# Designing a nanobody against a luciferase domain-containing protein

The target is a luciferase domain-containing protein from Streptosporangiaceae.

Target sequence: MLSRWRPVRDDSNMAVRAHTSDRSTEGVANVAAQLVRWPDLALKRTRRGLGFRSGGREIVRMPGDHTAELLLTTAVIDRWARVLTDCRRVTPGRDAGWVTMTIEGKADADLFLSLVSVAIKVNQASR

Starting nanobody, numbered sequentially: QVQLQESGGGLVQAGGSLRLSCAASGNSYVSFIRGWYRQAPGKEREFVAAILVGVNTSYADSVKGRFTISRDNAKNTVYLQMNSLKPEDTAVYYCASGLGIYWGQGTQVTVSS

The two are predicted to dock like this:
Amino acid sequence: MLSRWRPVRDDSNMAVRAHTSDRSTEGVANVAAQLVRWPDLALKRTRRGLGFRSGGREIVRMPGDHTAELLLTTAVIDRWARVLTDCRRVTPGRDAGWVTMTIEGKADADLFLSLVSVAIKVNQASR
Amino acid sequence: QVQLQESGGGLVQAGGSLRLSCAASGNSYVSFIRGWYRQAPGKEREFVAAILVGVNTSYADSVKGRFTISRDNAKNTVYLQMNSLKPEDTAVYYCASGLGIYWGQGTQVTVSS
Repeated sequence: MLSRWRPVRDDSNMAVRAHTSDRSTEGVANVAAQLVRWPDLALKRTRRGLGFRSGGREIVRMPGDHTAELLLTTAVIDRWARVLTDCRRVTPGRDAGWVTMTIEGKADADLFLSLVSVAIKVNQASR
Repeated sequence: QVQLQESGGGLVQAGGSLRLSCAASGNSYVSFIRGWYRQAPGKEREFVAAILVGVNTSYADSVKGRFTISRDNAKNTVYLQMNSLKPEDTAVYYCASGLGIYWGQGTQVTVSS
């Protein structure tokens, strides 16, 4: 499935990789390095950190080295509130429809990537 | 596109056990998040269990201690082990991925008293 994804259209993704430390298997740097290769996402650097857009809408924010935010929408959060609460790795974000994860290793990174895949689909359907 | 195929349903006596399988086709991060829902006649589809990456699992209160969800990553297959089955567990069981973006066709579980 990932082998069918095209490179992202934003050339700035190479600069993100250049700043990644050897501990990139932890924290958001590893996640960002993978997301820049996803054809449905466009990297955007902002004053608040890295962001990724799908269809012109920001759906991923990375305001810190171990913090990532994701737009799942209120509908998904409400339907899956039990699962998200039990996960304990995913918390409600400050904005409606957003969730926050602390990313501290491969399991967190893989979970976040899985949730980004969901967010891409859900936000495409809502446009 | 993810396709989900459930199997393992059937008729079982109360107190018995049954194991459901949900195989996913394709390699997609969406398929890492898998869950089971069930729908009894005349009732709404309800959450049963979900598995996220690793050992992160979630269960409905009505099945805790009796049902166990697990994953075989090599086969891209999720299992639901159902023990101490009750007539109230009778339903069509649906596999879901991506927090409900993709659904299987369902498999019937019937628990006789």

All structures and binding outcomes here are computed rather than measured.

## Step 1: F32L, Y59E and L99S

For the F32L, Y59E and L99S variant, the predicted result is a large loss of binding relative to the starting nanobody, which remains the parent sequence. Binder L99, in CDR3, originally nestles against target V76, W80 and V118, a nonpolar patch that serine would probably fill poorly. However, the variant cannot be placed reliably, and no single swap can be blamed.

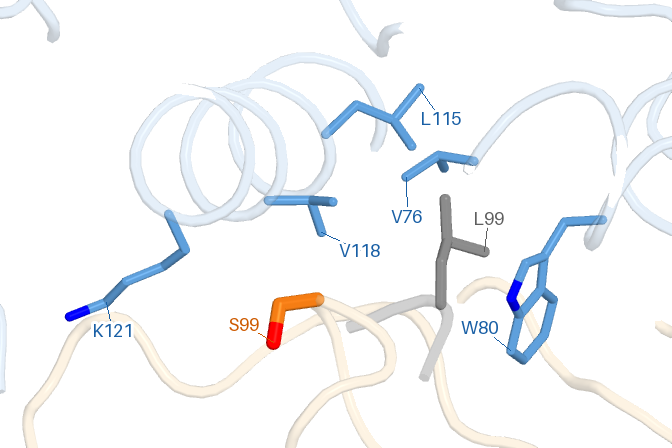
L99S overlaid on the earlier pose near target V76, W80 and V118, with the old side chain gray, the new one orange and target residues blue. In every panel, a dashed line is a polar contact in that particular model; the text goes by what most predictions agree on, which may be fewer bonds.

## Step 2: Y29D

Under Y29D, predicted affinity goes down. In CDR1, binder Y29 hydrogen-bonds to target Q34 and lies against W38 and L113. Aspartate keeps only the backbone hydrogen bond to target S114, suggesting that a short, charged side chain cannot cover this largely hydrophobic surface.

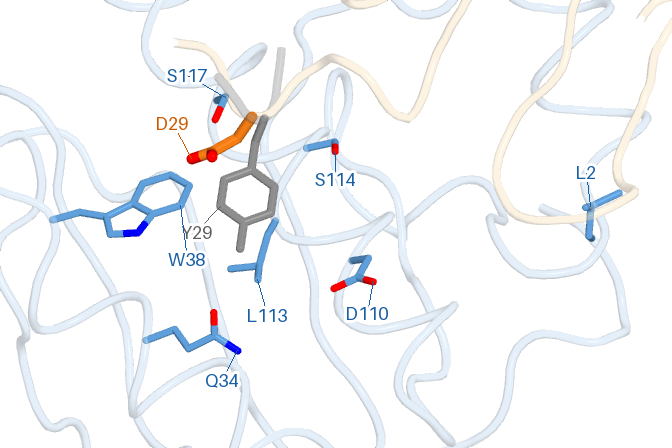
Y29D beside target Q34, W38, L113 and S114.

## Step 3: V30E

Introduce V30E and modelled binding improves. Valine only grazes target S117, whereas the longer glutamate hydrogen-bonds to it and reaches target K121, whose positive charge plausibly suits an acid. V30E joins the parent sequence.

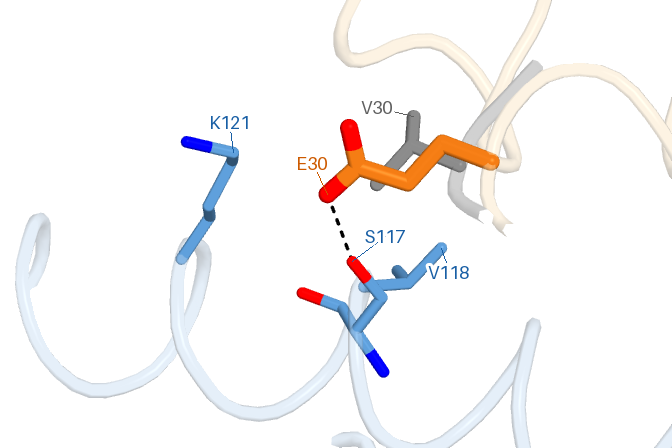
V30E beside target S117 and K121.

## Step 4: V53P

V53P is predicted to improve binding. This CDR2 proline keeps valine's contacts with target D110 and L111 and adds target W5. The extra contact may help, as may a stiffer loop. V53P is carried forward.

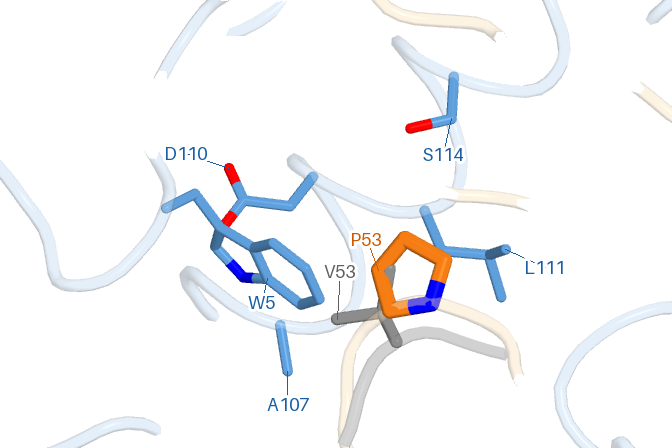
V53P near target W5, D110 and L111.

## Step 5: E30Y

For E30Y, the computed result is a loss of binding relative to the parent sequence. Tyrosine hydrogen-bonds to the backbone of target S117 but gives up glutamate's packing and salt bridge with target K121. Losing touch with that lysine is a likely cost.

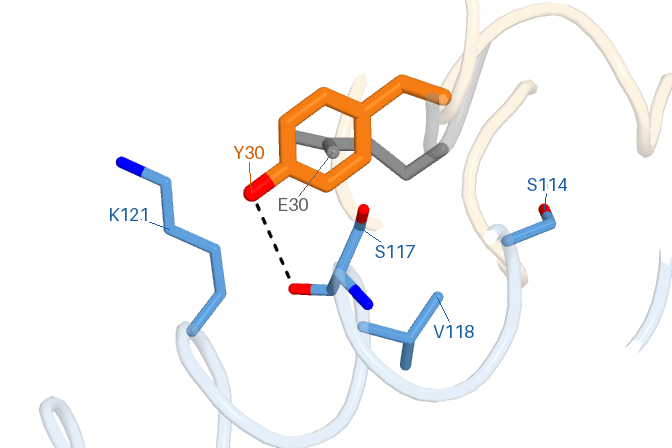
E30Y near target S117 and K121.

## Step 6: E30L, N56T and G98A

Under E30L, N56T and G98A, expected affinity holds steady, and the parent sequence stays. Leucine touches target S117 and K121 without polar bonds, so reaching the lysine may matter more than pairing with its charge. Binder position 56 still meets target C87, and position 98 still only skims target V118.

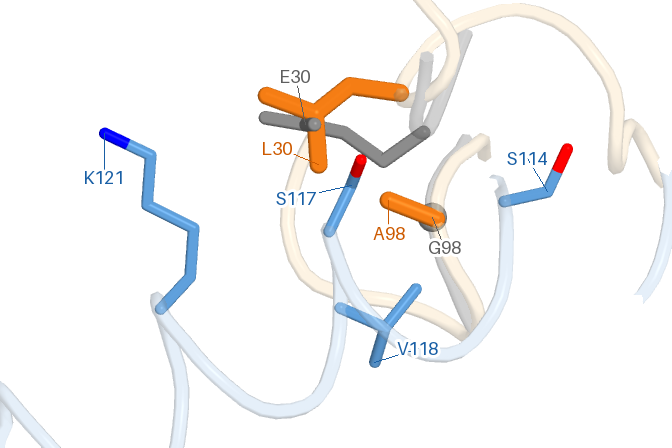
E30L and G98A near target S117, V118 and K121.

## Step 7: L99I

Introduce L99I and there is no appreciable shift in predicted binding. Isoleucine retains target V76 and W80, loses V118, and moves the backbone hydrogen bond from target W80 to R79. A similar hydrophobic residue seems acceptable here, but the swap is not kept.

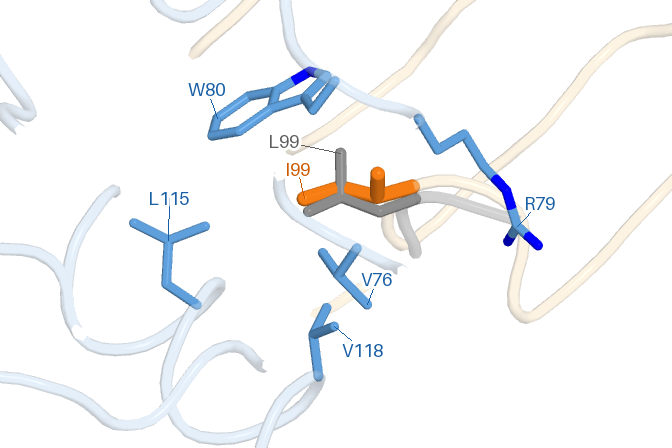
L99I among target V76, R79, W80 and V118.

## Step 8: Y29F, E30Y and I101Q

Together, Y29F, E30Y and I101Q are expected to impair binding. Phenylalanine still covers target W38 and L113, but binder Y30 again misses target K121, and binder Q101 loses isoleucine's contact with target V122. Since E30Y is unfavorable alone, this says little about the other swaps.

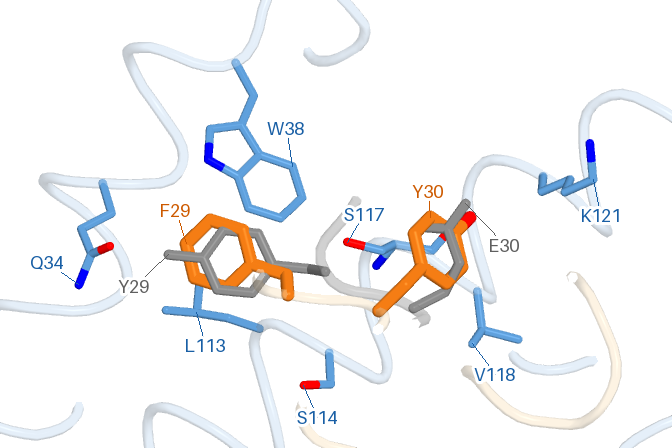
Y29F and E30Y near target W38, L113, S117 and K121.

## Step 9: S28K

For S28K, modelled binding is on a par with the parent sequence, which is retained. Neither serine nor lysine makes lasting contact with the target. Elsewhere, binder E30 loses its hold on target S117 while binder P53 gains a backbone hydrogen bond to target R89, and such changes may offset each other.

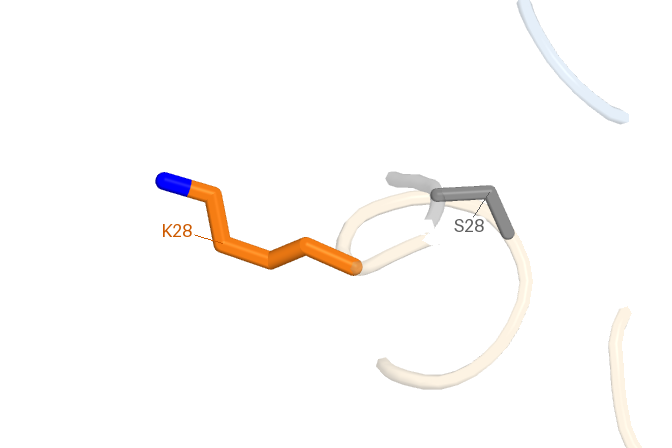
S28K, with the old binder overlaid on the new pose and no target residue near enough to draw.

## Step 10: S58E

Under S58E, predicted affinity drops sharply. The small CDR2 serine rests against target V83 and hydrogen-bonds to target D86. Glutamate loses both interactions and brings its negative charge close to that aspartate, so repulsion probably compounds a poorer fit.

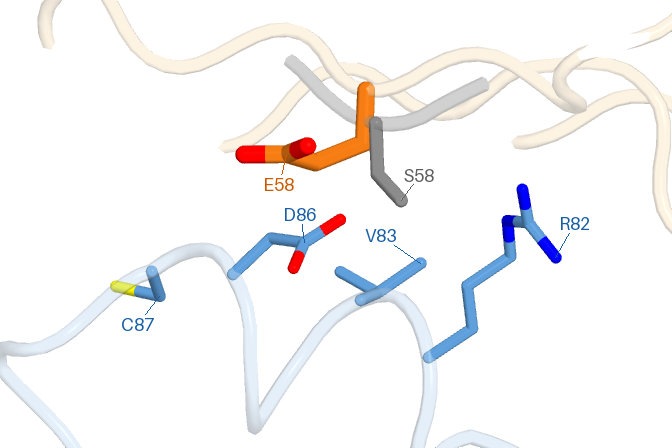
S58E beside target V83 and D86.

## Step 11: S31I, L52I and I101L

Introduce S31I, L52I and I101L and computed binding improves, so all three enter the parent sequence. Their own contacts do not explain the gain: binder position 31 has no stable partner, 52 still meets target V83 and L111, and 101 still meets target V118, K121 and V122. The nanobody does shift, bringing its F32 against target L111 and S114 and its V55 against target R89, while its I33 loses contacts.

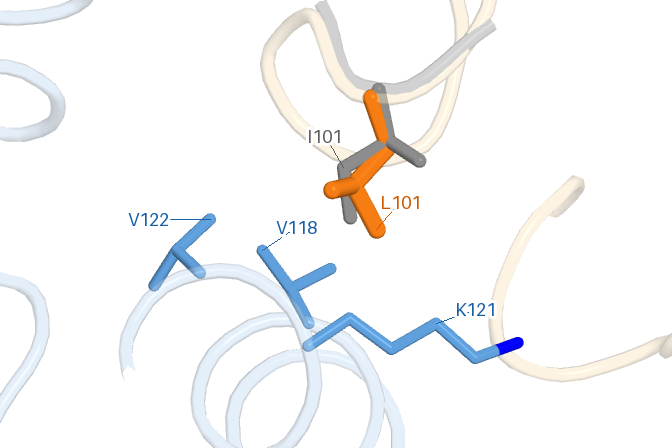
I101L beside target V118, K121 and V122.

## Step 12: Y29T

Y29T is predicted to impair binding. Like aspartate, threonine keeps the backbone hydrogen bond to target S114 but loses Q34, W38 and L113. Because threonine is neutral, the missing large side chain is a likelier shared cause than charge.

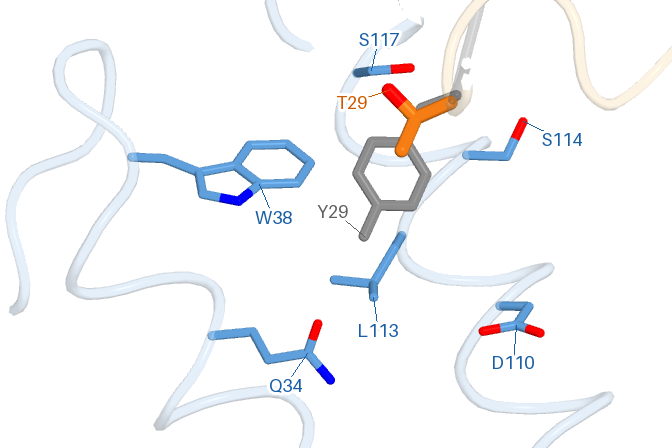
Y29T near target Q34, W38, L113 and S114.

## Step 13: E30F, I33V and L99N

For E30F, I33V and L99N, the predicted result is a large loss of binding. No dependable pose emerges, so the new contacts are unknown. As in step 1, a polar residue replaces the leucine facing target V76, W80 and V118, though the accompanying swaps may also contribute.

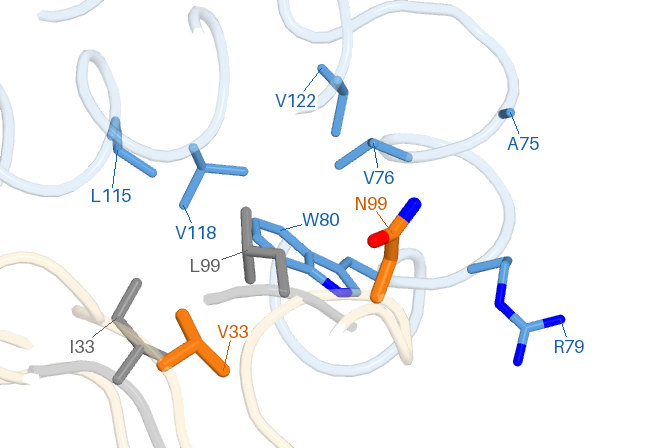
L99N and I33V with target V76, W80, L115 and V118.

## Step 14: Y29I, N56K and G100I

Under Y29I, N56K and G100I, modelled affinity falls steeply. Binder I29 keeps tyrosine's hydrophobic contacts but lacks its hydrogen bond to target Q34. Binder K56 loses target C87 and a hydrogen bond to the D86 backbone. Binder I100 adds bulk against target R79, while neighboring L99 loses target V76. Any of these could matter.

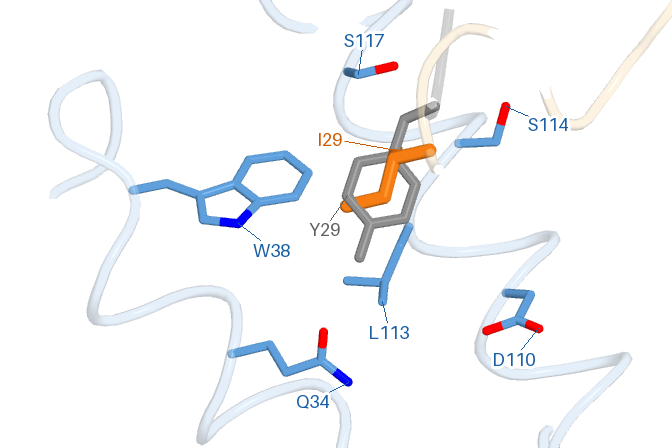
Y29I beside target Q34, W38 and L113.

## Step 15: I52L

Introduce I52L and predicted binding hardly moves, so isoleucine stays. Both residues touch target V83 and L111, and leucine adds C87. The contacts that binder F32 and V55 gained in step 11 disappear, suggesting that the earlier gain depends less on them or L52I than on S31I, I101L or both.

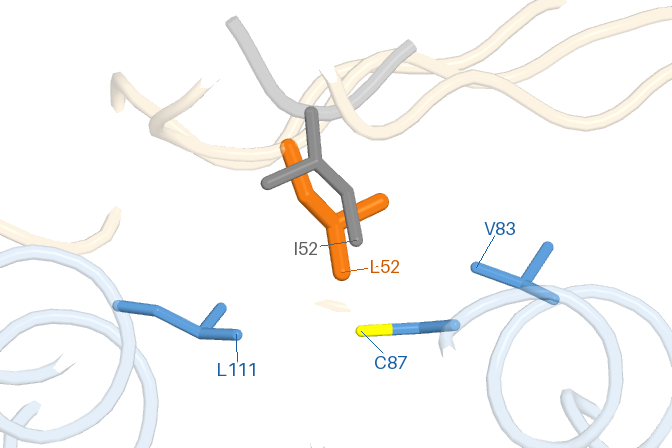
I52L among target V83, C87 and L111.

## Step 16: Y29L, F32T and S58M

Y29L, F32T and S58M together are expected to impair binding severely. Binder position 29 loses its hydrogen bonds to target Q34 and S114, and position 32 no longer reaches target D110 or L111. Methionine cannot reproduce serine's hydrogen bond to target D86. The salt bridge from binder D61 to target R82 also goes, so the damage may be cumulative.

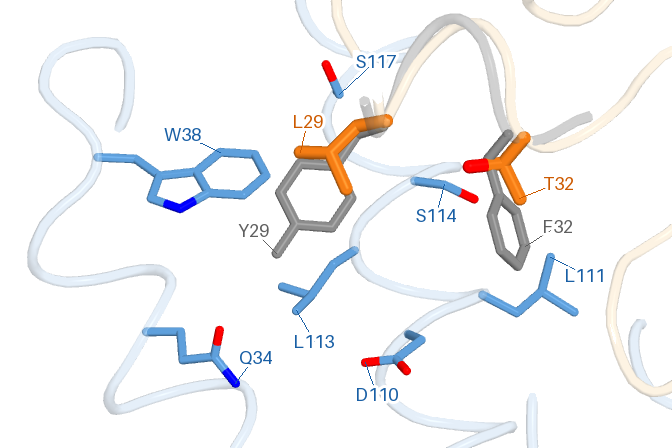
Y29L and F32T near target Q34, W38, D110, L111 and S114.

## Step 17: N56T

For N56T, the computed result is parity in binding, and the parent sequence is unchanged. Threonine preserves the hydrogen bond to the backbone of target D86 and the contact with C87, so either compact polar residue seems to serve.

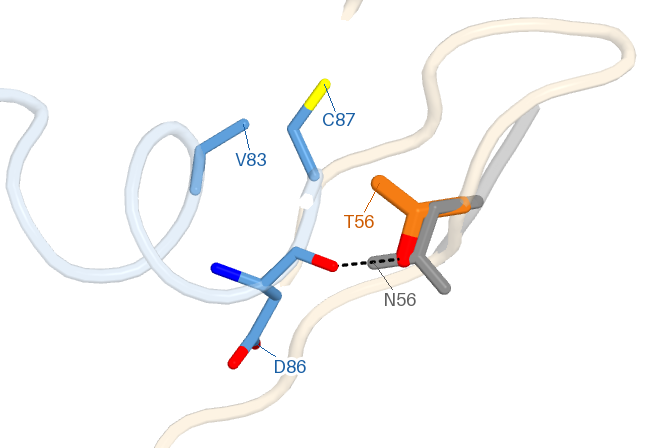
N56T beside target D86 and C87.

## Step 18: Y29R, L99N and Y102R

Under Y29R, L99N and Y102R, predicted affinity goes far down. Binder R29 finds no lasting partner, N99 leaves the hydrophobic patch around target W80, and binder R102 lacks tyrosine's hydrogen bond to target K121. Disturbing CDR1 and CDR3 together probably accounts for the size of the loss.

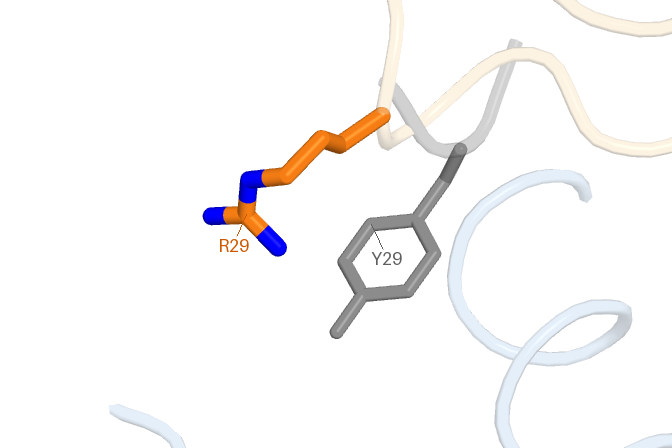
Y29R, with the old binder superimposed on the new pose and no target residue within drawing range.

## Step 19: G98S

G98S is predicted to make little difference to binding and is not kept. Serine, like glycine, only brushes target V118. Binder E30 loses its hydrogen bond to target S117 and its salt bridge to K121, and binder Y102 loses its bond to that lysine, suggesting that these polar links are dispensable.

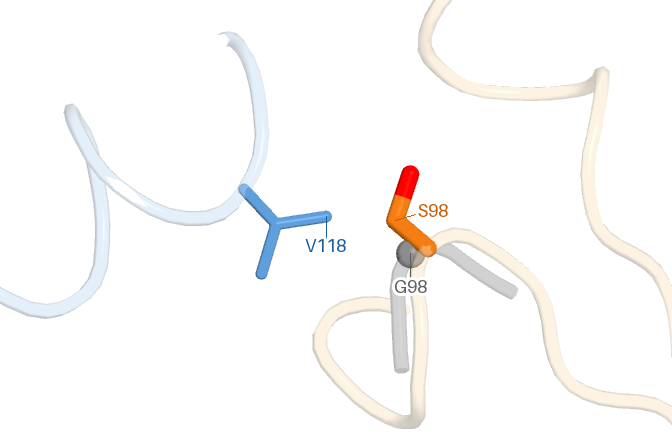
G98S near target V118.

## What this target wants from a binder

The best design comes from step 11. It carries V30E, S31I, L52I, V53P and I101L, has a confidently modelled interface, and is predicted to bind far better than the starting nanobody.

Final sequence: QVQLQESGGGLVQAGGSLRLSCAASGNSYEIFIRGWYRQAPGKEREFVAAIIPGVNTSYADSVKGRFTISRDNAKNTVYLQMNSLKPEDTAVYYCASGLGLYWGQGTQVTVSS

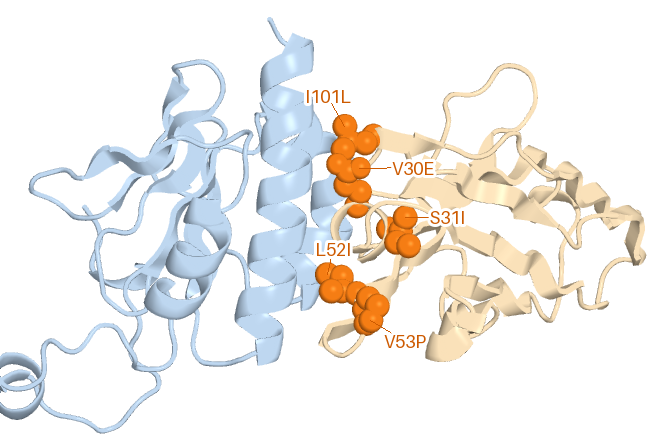
The final complex, with the target pale blue, the binder pale orange and side chains that differ from the start as orange spheres.

The predictions favor hydrophobic coverage of the target's helices. In CDR3, that means leucine or isoleucine at 99 against target V76 and W80, with L101 against target V118, K121 and V122. In CDR1, they favor tyrosine at 29, spanning target Q34, W38 and L113, and a residue at 30, such as glutamate, that reaches target K121.

In CDR2, they favor serine at 58 to hydrogen-bond with target D86, and proline over valine at 53, although proline is not among the final pose's steady contacts. Binder position 52 accepts leucine or isoleucine, and 56 accepts asparagine or threonine. Framework Y37, F47 and D61 meet target W80, V83 and R82 respectively, but remain untested.

The predictions argue against short side chains at binder position 29, tyrosine at 30 and glutamate at 58. Polar residues at 99 also look risky, although they appear only alongside other swaps.